Designing a minibinder against a putative endolysin

The site on this putative endolysin posed a problem of mixed chemistry. One helix displays aromatic and aliphatic side chains beside polar and charged ones, with strands and loops at its edges. A binder must cover the greasy parts while offering the polar groups partners to replace the water it displaces.

Target sequence: MKVNKLIVHCSATREGQHIDVDTIRSWHVDGRGWKDIGYHYIIYLDGTIHKGRQDNVPGAHCKKYNKSSLGICYIGGVESERGADGKWIAKDTRTPEQKTSLEHLLFTLKAMHPDAIVHGHRDFAAKACPSFDATEEYCYISEIKYEKNN

Starting binder, 93 residues: GKKKKLTKKQKELLKEIIIAGIKAGGFLISAKQRKKAKKGLKGVAAEAIRKVVEEYAKSSSKKERNIIFLDIAYYAMPKEEFLKVLKKVMKKQ

Predicted complex (target, then binder):
Amino acid sequence: MKVNKLIVHCSATREGQHIDVDTIRSWHVDGRGWKDIGYHYIIYLDGTIHKGRQDNVPGAHCKKYNKSSLGICYIGGVESERGADGKWIAKDTRTPEQKTSLEHLLFTLKAMHPDAIVHGHRDFAAKACPSFDATEEYCYISEIKYEKNN
Amino acid sequence: GKKKKLTKKQKELLKEIIIAGIKAGGFLISAKQRKKAKKGLKGVAAEAIRKVVEEYAKSSSKKERNIIFLDIAYYAMPKEEFLKVLKKVMKKQ
Repeated sequence: MKVNKLIVHCSATREGQHIDVDTIRSWHVDGRGWKDIGYHYIIYLDGTIHKGRQDNVPGAHCKKYNKSSLGICYIGGVESERGADGKWIAKDTRTPEQKTSLEHLLFTLKAMHPDAIVHGHRDFAAKACPSFDATEEYCYISEIKYEKNN
Repeated sequence: GKKKKLTKKQKELLKEIIIAGIKAGGFLISAKQRKKAKKGLKGVAAEAIRKVVEEYAKSSSKKERNIIFLDIAYYAMPKEEFLKVLKKVMKKQ
């Protein structure tokens, strides 16, 4: 699989709520009928990085781009309390550990896929996910250049 | 890269981290291991780290060795030095 996009997601779960890979896999497999968890990487609140699908397998995380991208999901993305209208409120809930791990992971994946650009899911869908501007925040990773021999 | 001889303690730390990385296929520097790498490998040359990874992860693929190496490098060295190392790995892809 040729990877040209690294797409950042959130689980859209409440700030501070622990969700593990098995729970997300159940939502995707048992709840949606998918073959496996849709993401390639999941970043827990403590910053630990967990594998979903293998990198050479298309994900199920971004319509139209699953065959050319890796999906990276941090746990969180909404406030712990509903707004006055009863709706959940999008928030950048990344812990300091998650921020460090996300940067580390994106650098490493950029090294493995030198032409890849970092995006947020909301670049491609009418959603708040990943609850921050990942495209702008990680443009310095997207723009890393190397000189290739001809 | 800087050449600095690894102490016995630094080599043992690298071995511990590399073995954990092999089991996980990379991306398994825990919060505890991140702290140890940052403190214990300060000033260690990237080439010294790479040589130890190549020695103890011989059975892993080249891609997995690069992931393990970058895991260690990200936490062990300043970002400016890490970016130079990253670009070298990118060039060989």

The binder laid its fourth and fifth helices against the target helix running from Thr100 to Met112, while a loop and its second helix reached toward the target's strands. Each step made a pair of changes to the best design so far and was compared with it. Structures and effects on binding were all inferred from computer predictions, not measured.

Step 1. F27N and L86I were predicted to diminish binding sharply. The binder's loop residue Phe27 had rested on the target's Tyr41, Leu105, Thr108 and Leu109, and Leu86, in its fifth helix, on Phe107 and Ala111. The variant could not be placed reliably. A small amide is probably a poor substitute for a ring in such greasy surroundings, though isoleucine's different branching may also have mattered.

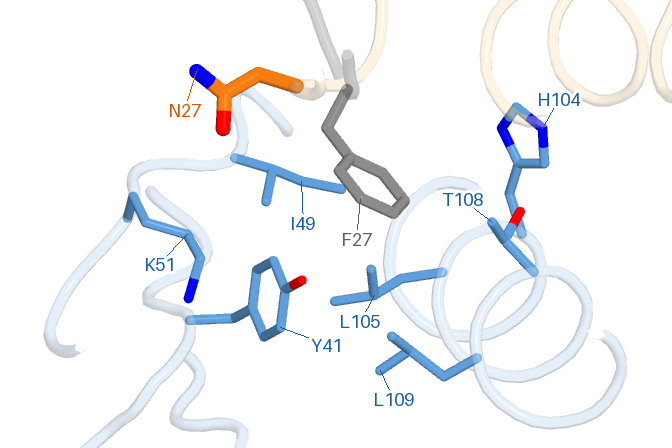
F27N near the target's Tyr41, Leu105, Thr108 and Leu109, with the old side chain gray, the new one orange and target residues blue. Each close-up shows one of several predicted models, with close polar atoms joined by dashes; the description keeps to bonds found in a majority of the models.

Step 2. With R34D and N66L, computed binding went down steeply. Arg34, in the binder's second helix, had hydrogen-bonded to the target's Ser101 and the backbone of Gly47, while Asn66, in the fourth, only grazed Met112. No dependable complex emerged. Aspartate is shorter than arginine and lacks its donors, so it probably could not bridge those partners, but the leucine's share is unknown.

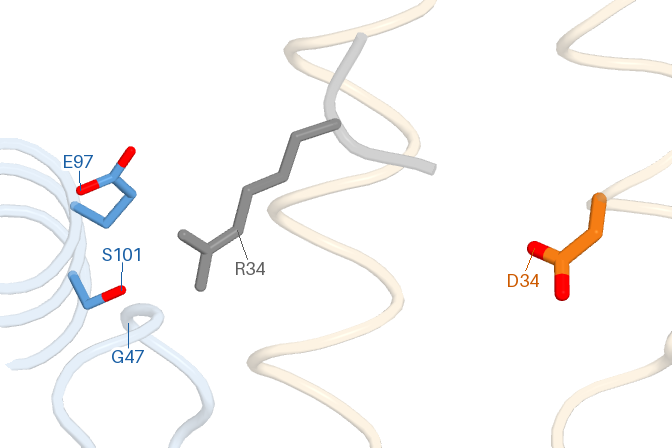
R34D, laid onto the earlier design's pose, near the target's Gly47, Glu97 and Ser101.

Step 3. L70V and Y75F came out far behind in the prediction. In the binder's fourth helix, Leu70 had touched the target's Thr108, whereas Val70 met Ala111. Phe75 still lay against the target's His104 but, lacking the hydroxyl, lost Tyr75's hydrogen bond to it, along with the Thr100 contact. The binder's Lys63 gained a bond to the target's Met112 backbone, yet Phe27, Ile67 and Asp71 each lost packing, suggesting that the whole fit had shifted.

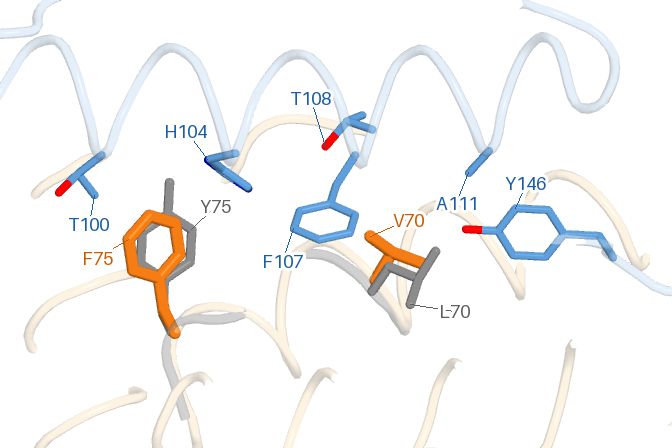
L70V and Y75F, with the old binder laid onto the new pose, near the target's Thr100, His104, Thr108 and Ala111.

Step 4. N66D and L86E sent computed binding far down. The binder's Asn66 had only skimmed the target's Met112, but Leu86 had covered Phe107 and Ala111. The new arrangement was too uncertain to interpret. Both changes put a carboxylate beside nonpolar surface, where shedding water would presumably be costly.

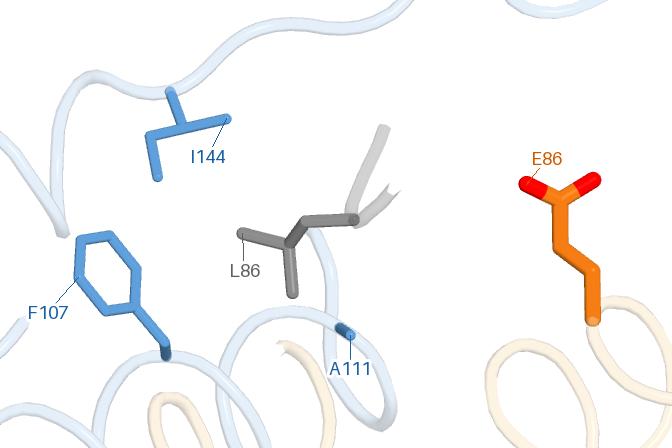
L86E, laid onto the earlier design's pose, near the target's Phe107, Ala111 and Ile144.

Step 5. K63R and K79R were predicted to boost binding. In the binder's fourth helix, Arg63 kept lysine's contact with the target's Met112 and added a salt bridge to Asp55. In the fifth, Arg79 kept the salt bridge to the target's Glu103 and also leaned on Phe107. The binder's Val89 now reached the target's Ala111 too. Arginine's long side chain and flat, charged tip plausibly suited places where an acid adjoins greasy surface. Both changes were carried forward.

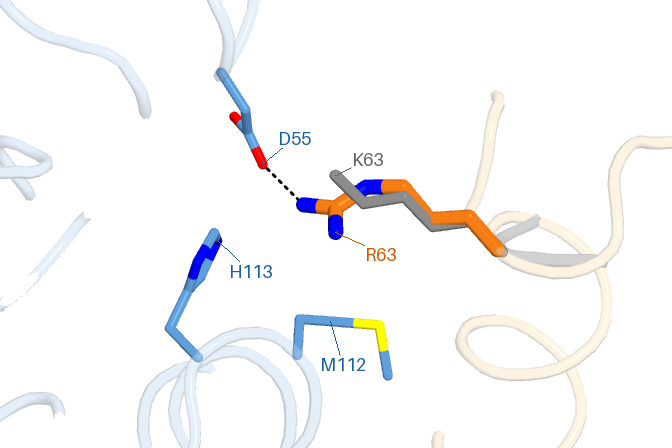
K63R beside the target's Asp55, Met112 and His113.

Step 6. D71N and F82Y fell far behind in the prediction. Asn71, in the binder's fourth helix, hydrogen-bonded to and lay against the target's His104 just as Asp71 had. Tyr82, in the fifth, stayed on the target's Phe107 as Phe82 had. The contacts did not explain the drop, though losing a charge or crowding in a hydroxyl might have contributed.

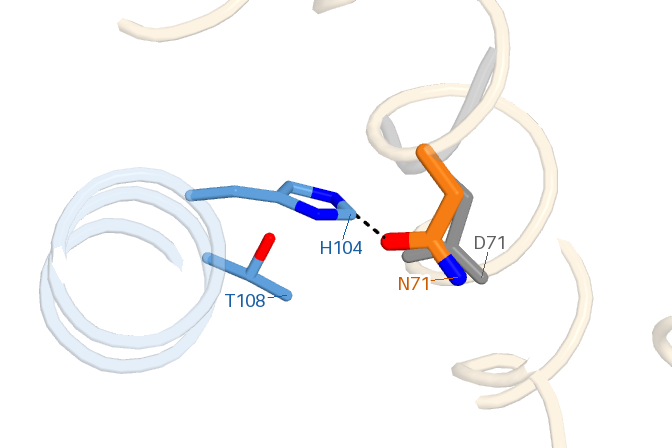
D71N beside the target's His104 and Thr108.

Step 7. Computed binding went down heavily with Y75M and K87A. The binder's Tyr75 had engaged the target's Thr100 and His104, but Met75 held no lasting contact. In the fifth helix, Lys87 had lain along the target's Ile144, whereas Ala87 only brushed Tyr146 and Glu147. The binder's Val89 also left Ala111. Removing a hydrogen-bonding ring and a long side chain probably loosened opposite ends of the interface.

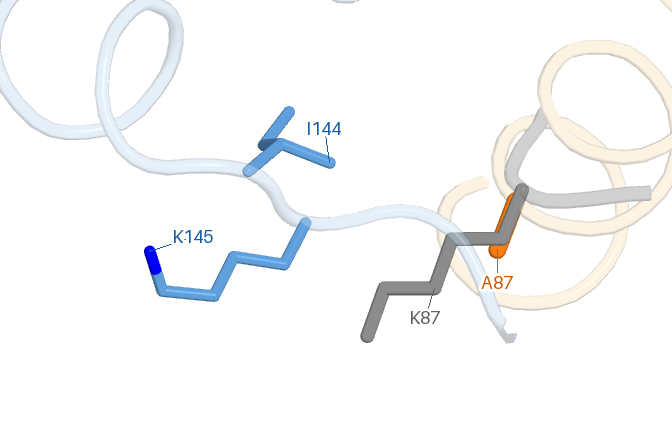
K87A near the target's Ile144 and Lys145.

Step 8. D71K and K91E were predicted to diminish binding greatly. The binder's Asp71 had hydrogen-bonded to the target's His104, and Lys91, in the fifth helix, had rested on Tyr146. After these charge reversals, no trustworthy placement was found. Lysine cannot accept a hydrogen bond as aspartate can, and glutamate may have been unwelcome near the target's Glu147.

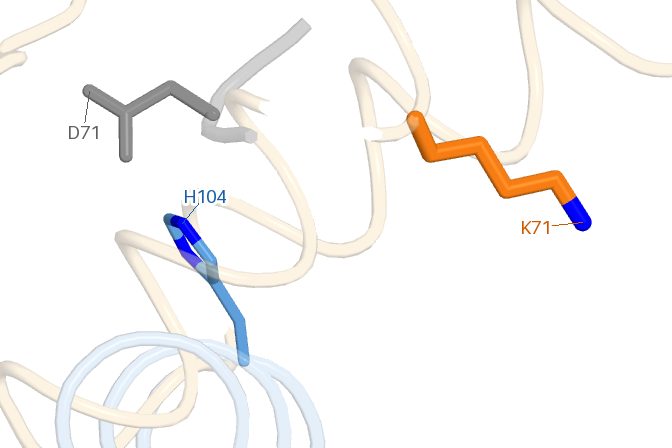
D71K, laid onto the earlier design's pose, beside the target's His104.

Step 9. R34F and R79E left the design far behind in the prediction. The binder's Arg34 had bonded to the target's Gly47 and Ser101, and Arg79 had paired with Glu103 while touching Phe107. The variant's position was unresolved. Phenylalanine cannot make those hydrogen bonds, and glutamate at 79 would probably repel its former partner.

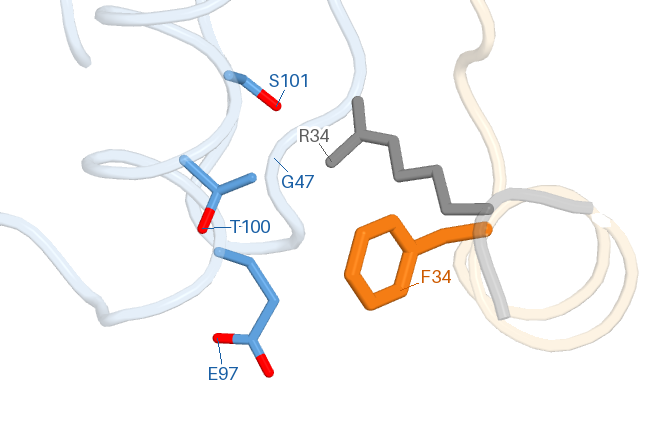
R34F, laid onto the earlier design's pose, near the target's Gly47, Thr100 and Ser101.

Step 10. With L28G and A31P, computed binding went up. Neither Leu28 nor Gly28, in the binder's loop, touched the target consistently. Ala31, in the second helix, had not done so either, but Pro31 settled against the target's Thr48. Proline may have added packing and stiffened the backbone, while glycine may have let the loop turn more easily. Their effects could not be separated, and both were carried forward.

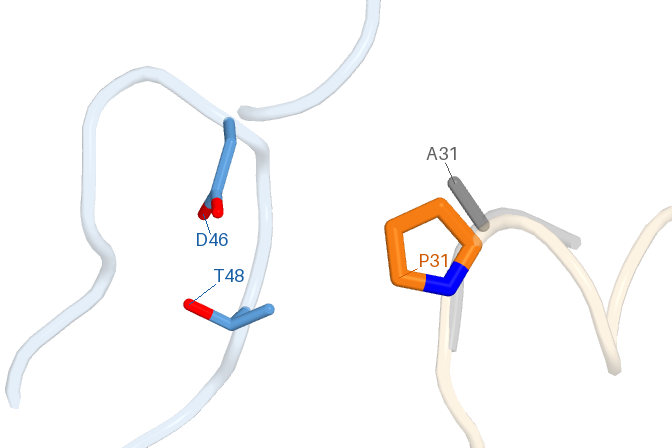
A31P beside the target's Asp46 and Thr48.

Step 11. I67Q and Y74F were predicted to diminish binding substantially. Both sat in the binder's fourth helix. Gln67 kept isoleucine's contacts with the target's Thr108 and Met112, although with a more polar side chain. Phe74 stayed on the target's His104 and Phe107 but lost Tyr74's packing and hydrogen bond with Glu103. The binder's Arg79, Val89 and Met90 also lost contacts, so the changes may have unsettled the neighboring helix.

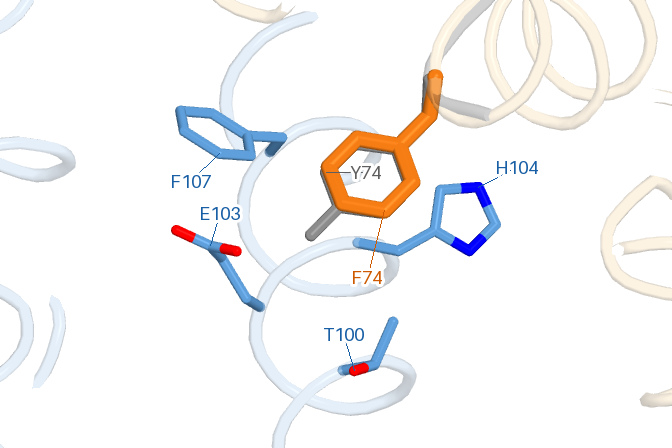
Y74F among the target's Thr100, Glu103, His104 and Phe107.

Step 12. L86A and K87E drove computed binding sharply down. The binder's Leu86 had packed against the target's Phe107 and Ala111, and Lys87 against Ile144. No convincing complex was predicted. Alanine probably left a gap in the hydrophobic contact, and glutamate brought a negative charge toward the target loop bearing Glu147.

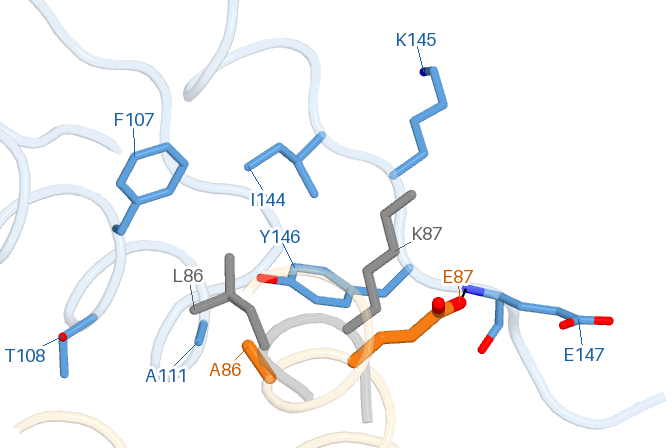
K87E and L86A near the target's Phe107, Ala111, Ile144 and Glu147.

Step 13. D71N and L83Y came out behind in the prediction. The binder's Asn71 again preserved the contacts with the target's His104. Tyr83, in the fifth helix, kept leucine's contact with the target's Phe107 and extended to Ile144, so lost contacts did not account for the result. D71N was shared with step 6, hinting that the charge mattered, but it was never tested alone.

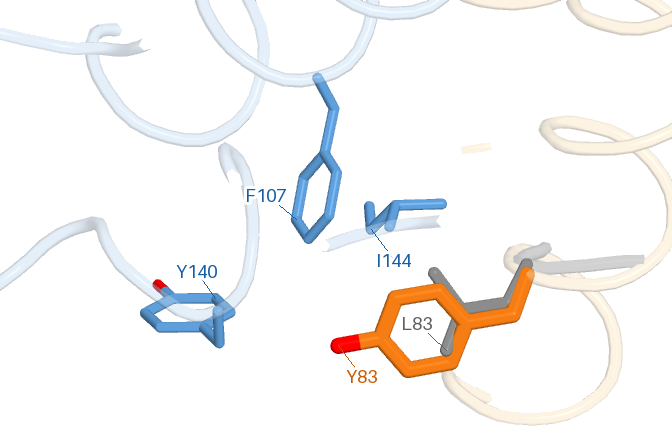
L83Y near the target's Phe107, Tyr140 and Ile144.

Step 14. For R34Y and I67L, computed binding went down a long way. The binder's Tyr34 lay against the target's His104, giving up arginine's bonds to Gly47 and Ser101. Leu67 kept the target's Met112 but lost Thr108. Elsewhere in the binder, Phe27 picked up His104, Asn66 left Met112, and Arg63 lost a hydrogen bond it had been making to the target's His113. The new aromatic packing apparently did not make up for these losses.

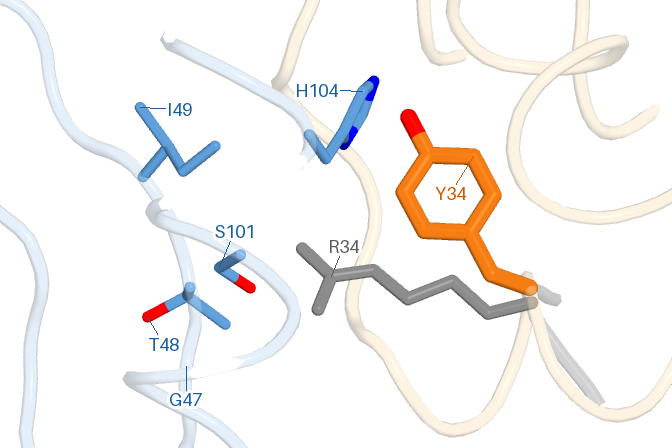
R34Y near the target's Gly47, Ser101 and His104.

Step 15. F82L and L83Y came out far behind in the prediction. Both binder positions still touched the target's Phe107, and Tyr83 again reached Ile144. However, the binder's Pro31, Asn66 and Asp71 lost their packing on the target's Thr48, Met112 and His104, respectively. Moving the aromatic ring one position along may have altered how the binder sat. The drop exceeded that in step 13, suggesting that F82L was harder to accommodate than D71N alongside Tyr83.

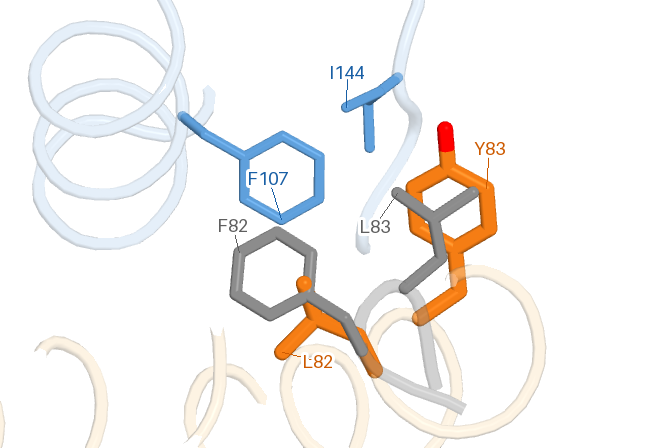
L83Y and F82L near the target's Phe107 and Ile144.

Step 16. R34F and R63K were predicted to diminish binding. The binder's Phe34 rested on the target's His104 in place of the bonds to Gly47 and Ser101. Lys63 retained the salt bridge to the target's Asp55 but lost arginine's packing and its bond to His113. The binder's Asn66 also left Met112, and Tyr75 lost its bond to His104. Since R34F allowed a defined complex here, R79E probably contributed to the larger drop in step 9, though the designs also differed elsewhere.

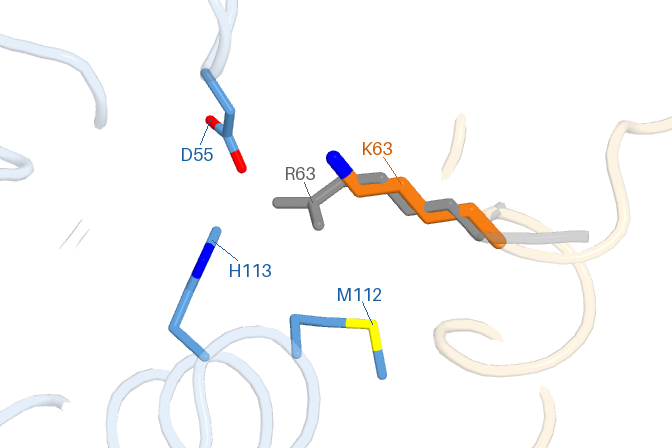
R63K beside the target's Asp55, Met112 and His113.

Step 17. Computed binding went down steeply with I29K and F82I. Ile29, in the binder's loop, had only glanced off the target's His104, while Phe82 had packed on Phe107. The prediction offered no firm arrangement. Isoleucine is hydrophobic but lacks phenylalanine's broad face, and the lysine may have disturbed the loop.

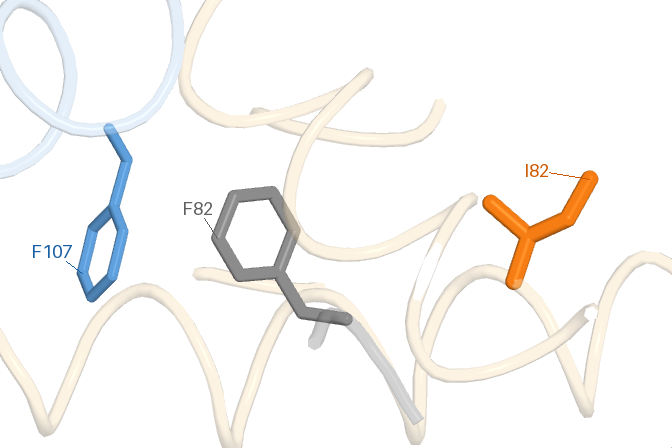
F82I, laid onto the earlier design's pose, beside the target's Phe107.

Step 18. F27R and F82K ended far behind in the prediction. The binder's Phe27 had nestled among the target's Tyr41, Ile49, Leu105 and Thr108, and Phe82 against Phe107. The variant found no reliable position, plausibly because both changes put a positive charge where a ring had covered hydrophobic surface.

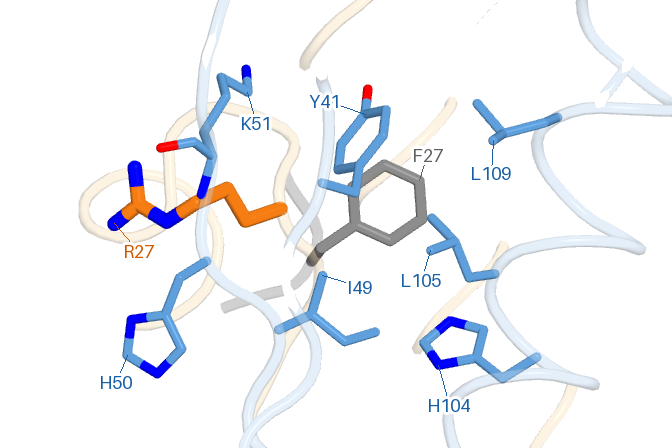
F27R, laid onto the earlier design's pose, near the target's Tyr41, Ile49 and Leu105.

The best design overall came from step 10 and carried L28G, A31P, K63R and K79R. It came out far ahead of the starting binder in the prediction, with a confidently modelled interface.

Final binder: GKKKKLTKKQKELLKEIIIAGIKAGGFGISPKQRKKAKKGLKGVAAEAIRKVVEEYAKSSSKRERNIIFLDIAYYAMPREEFLKVLKKVMKKQ

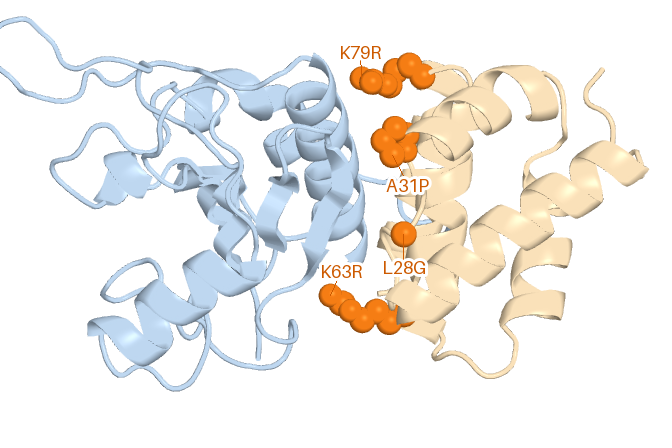
The whole final complex, with the target pale blue, the binder pale orange and the side chains that differ from the start as orange spheres.

Because changes came in pairs, the lessons for single positions remain inferences. The predictions favored a hydrophobic center: the binder's Phe27 in the patch around the target's Tyr41 and Leu105, Ile67 and Leu70 over Thr108, and Phe82, Leu83 and Leu86 around Phe107. Even similar side chains at these positions appeared only in designs predicted to bind less well.

Around that center, the predictions favored side chains that both pack and make polar bonds. The binder's Tyr74 served the target's Glu103, while Tyr75 and Asp71 served His104. Arginine suited binder position 34 for the target's Gly47 and Ser101, position 63 for Asp55 and His113, and position 79 for Glu103. At the edges, they favored the binder's Gly28 together with Pro31 by the target's Thr48, and retained the long Lys87, Met90 and Lys91 along the loop bearing Ile144 and Tyr146. They argued against placing charges on the greasy patches, reversing charges at the rim, removing the tyrosine hydroxyls, or trading hydrogen bonds for aromatic bulk.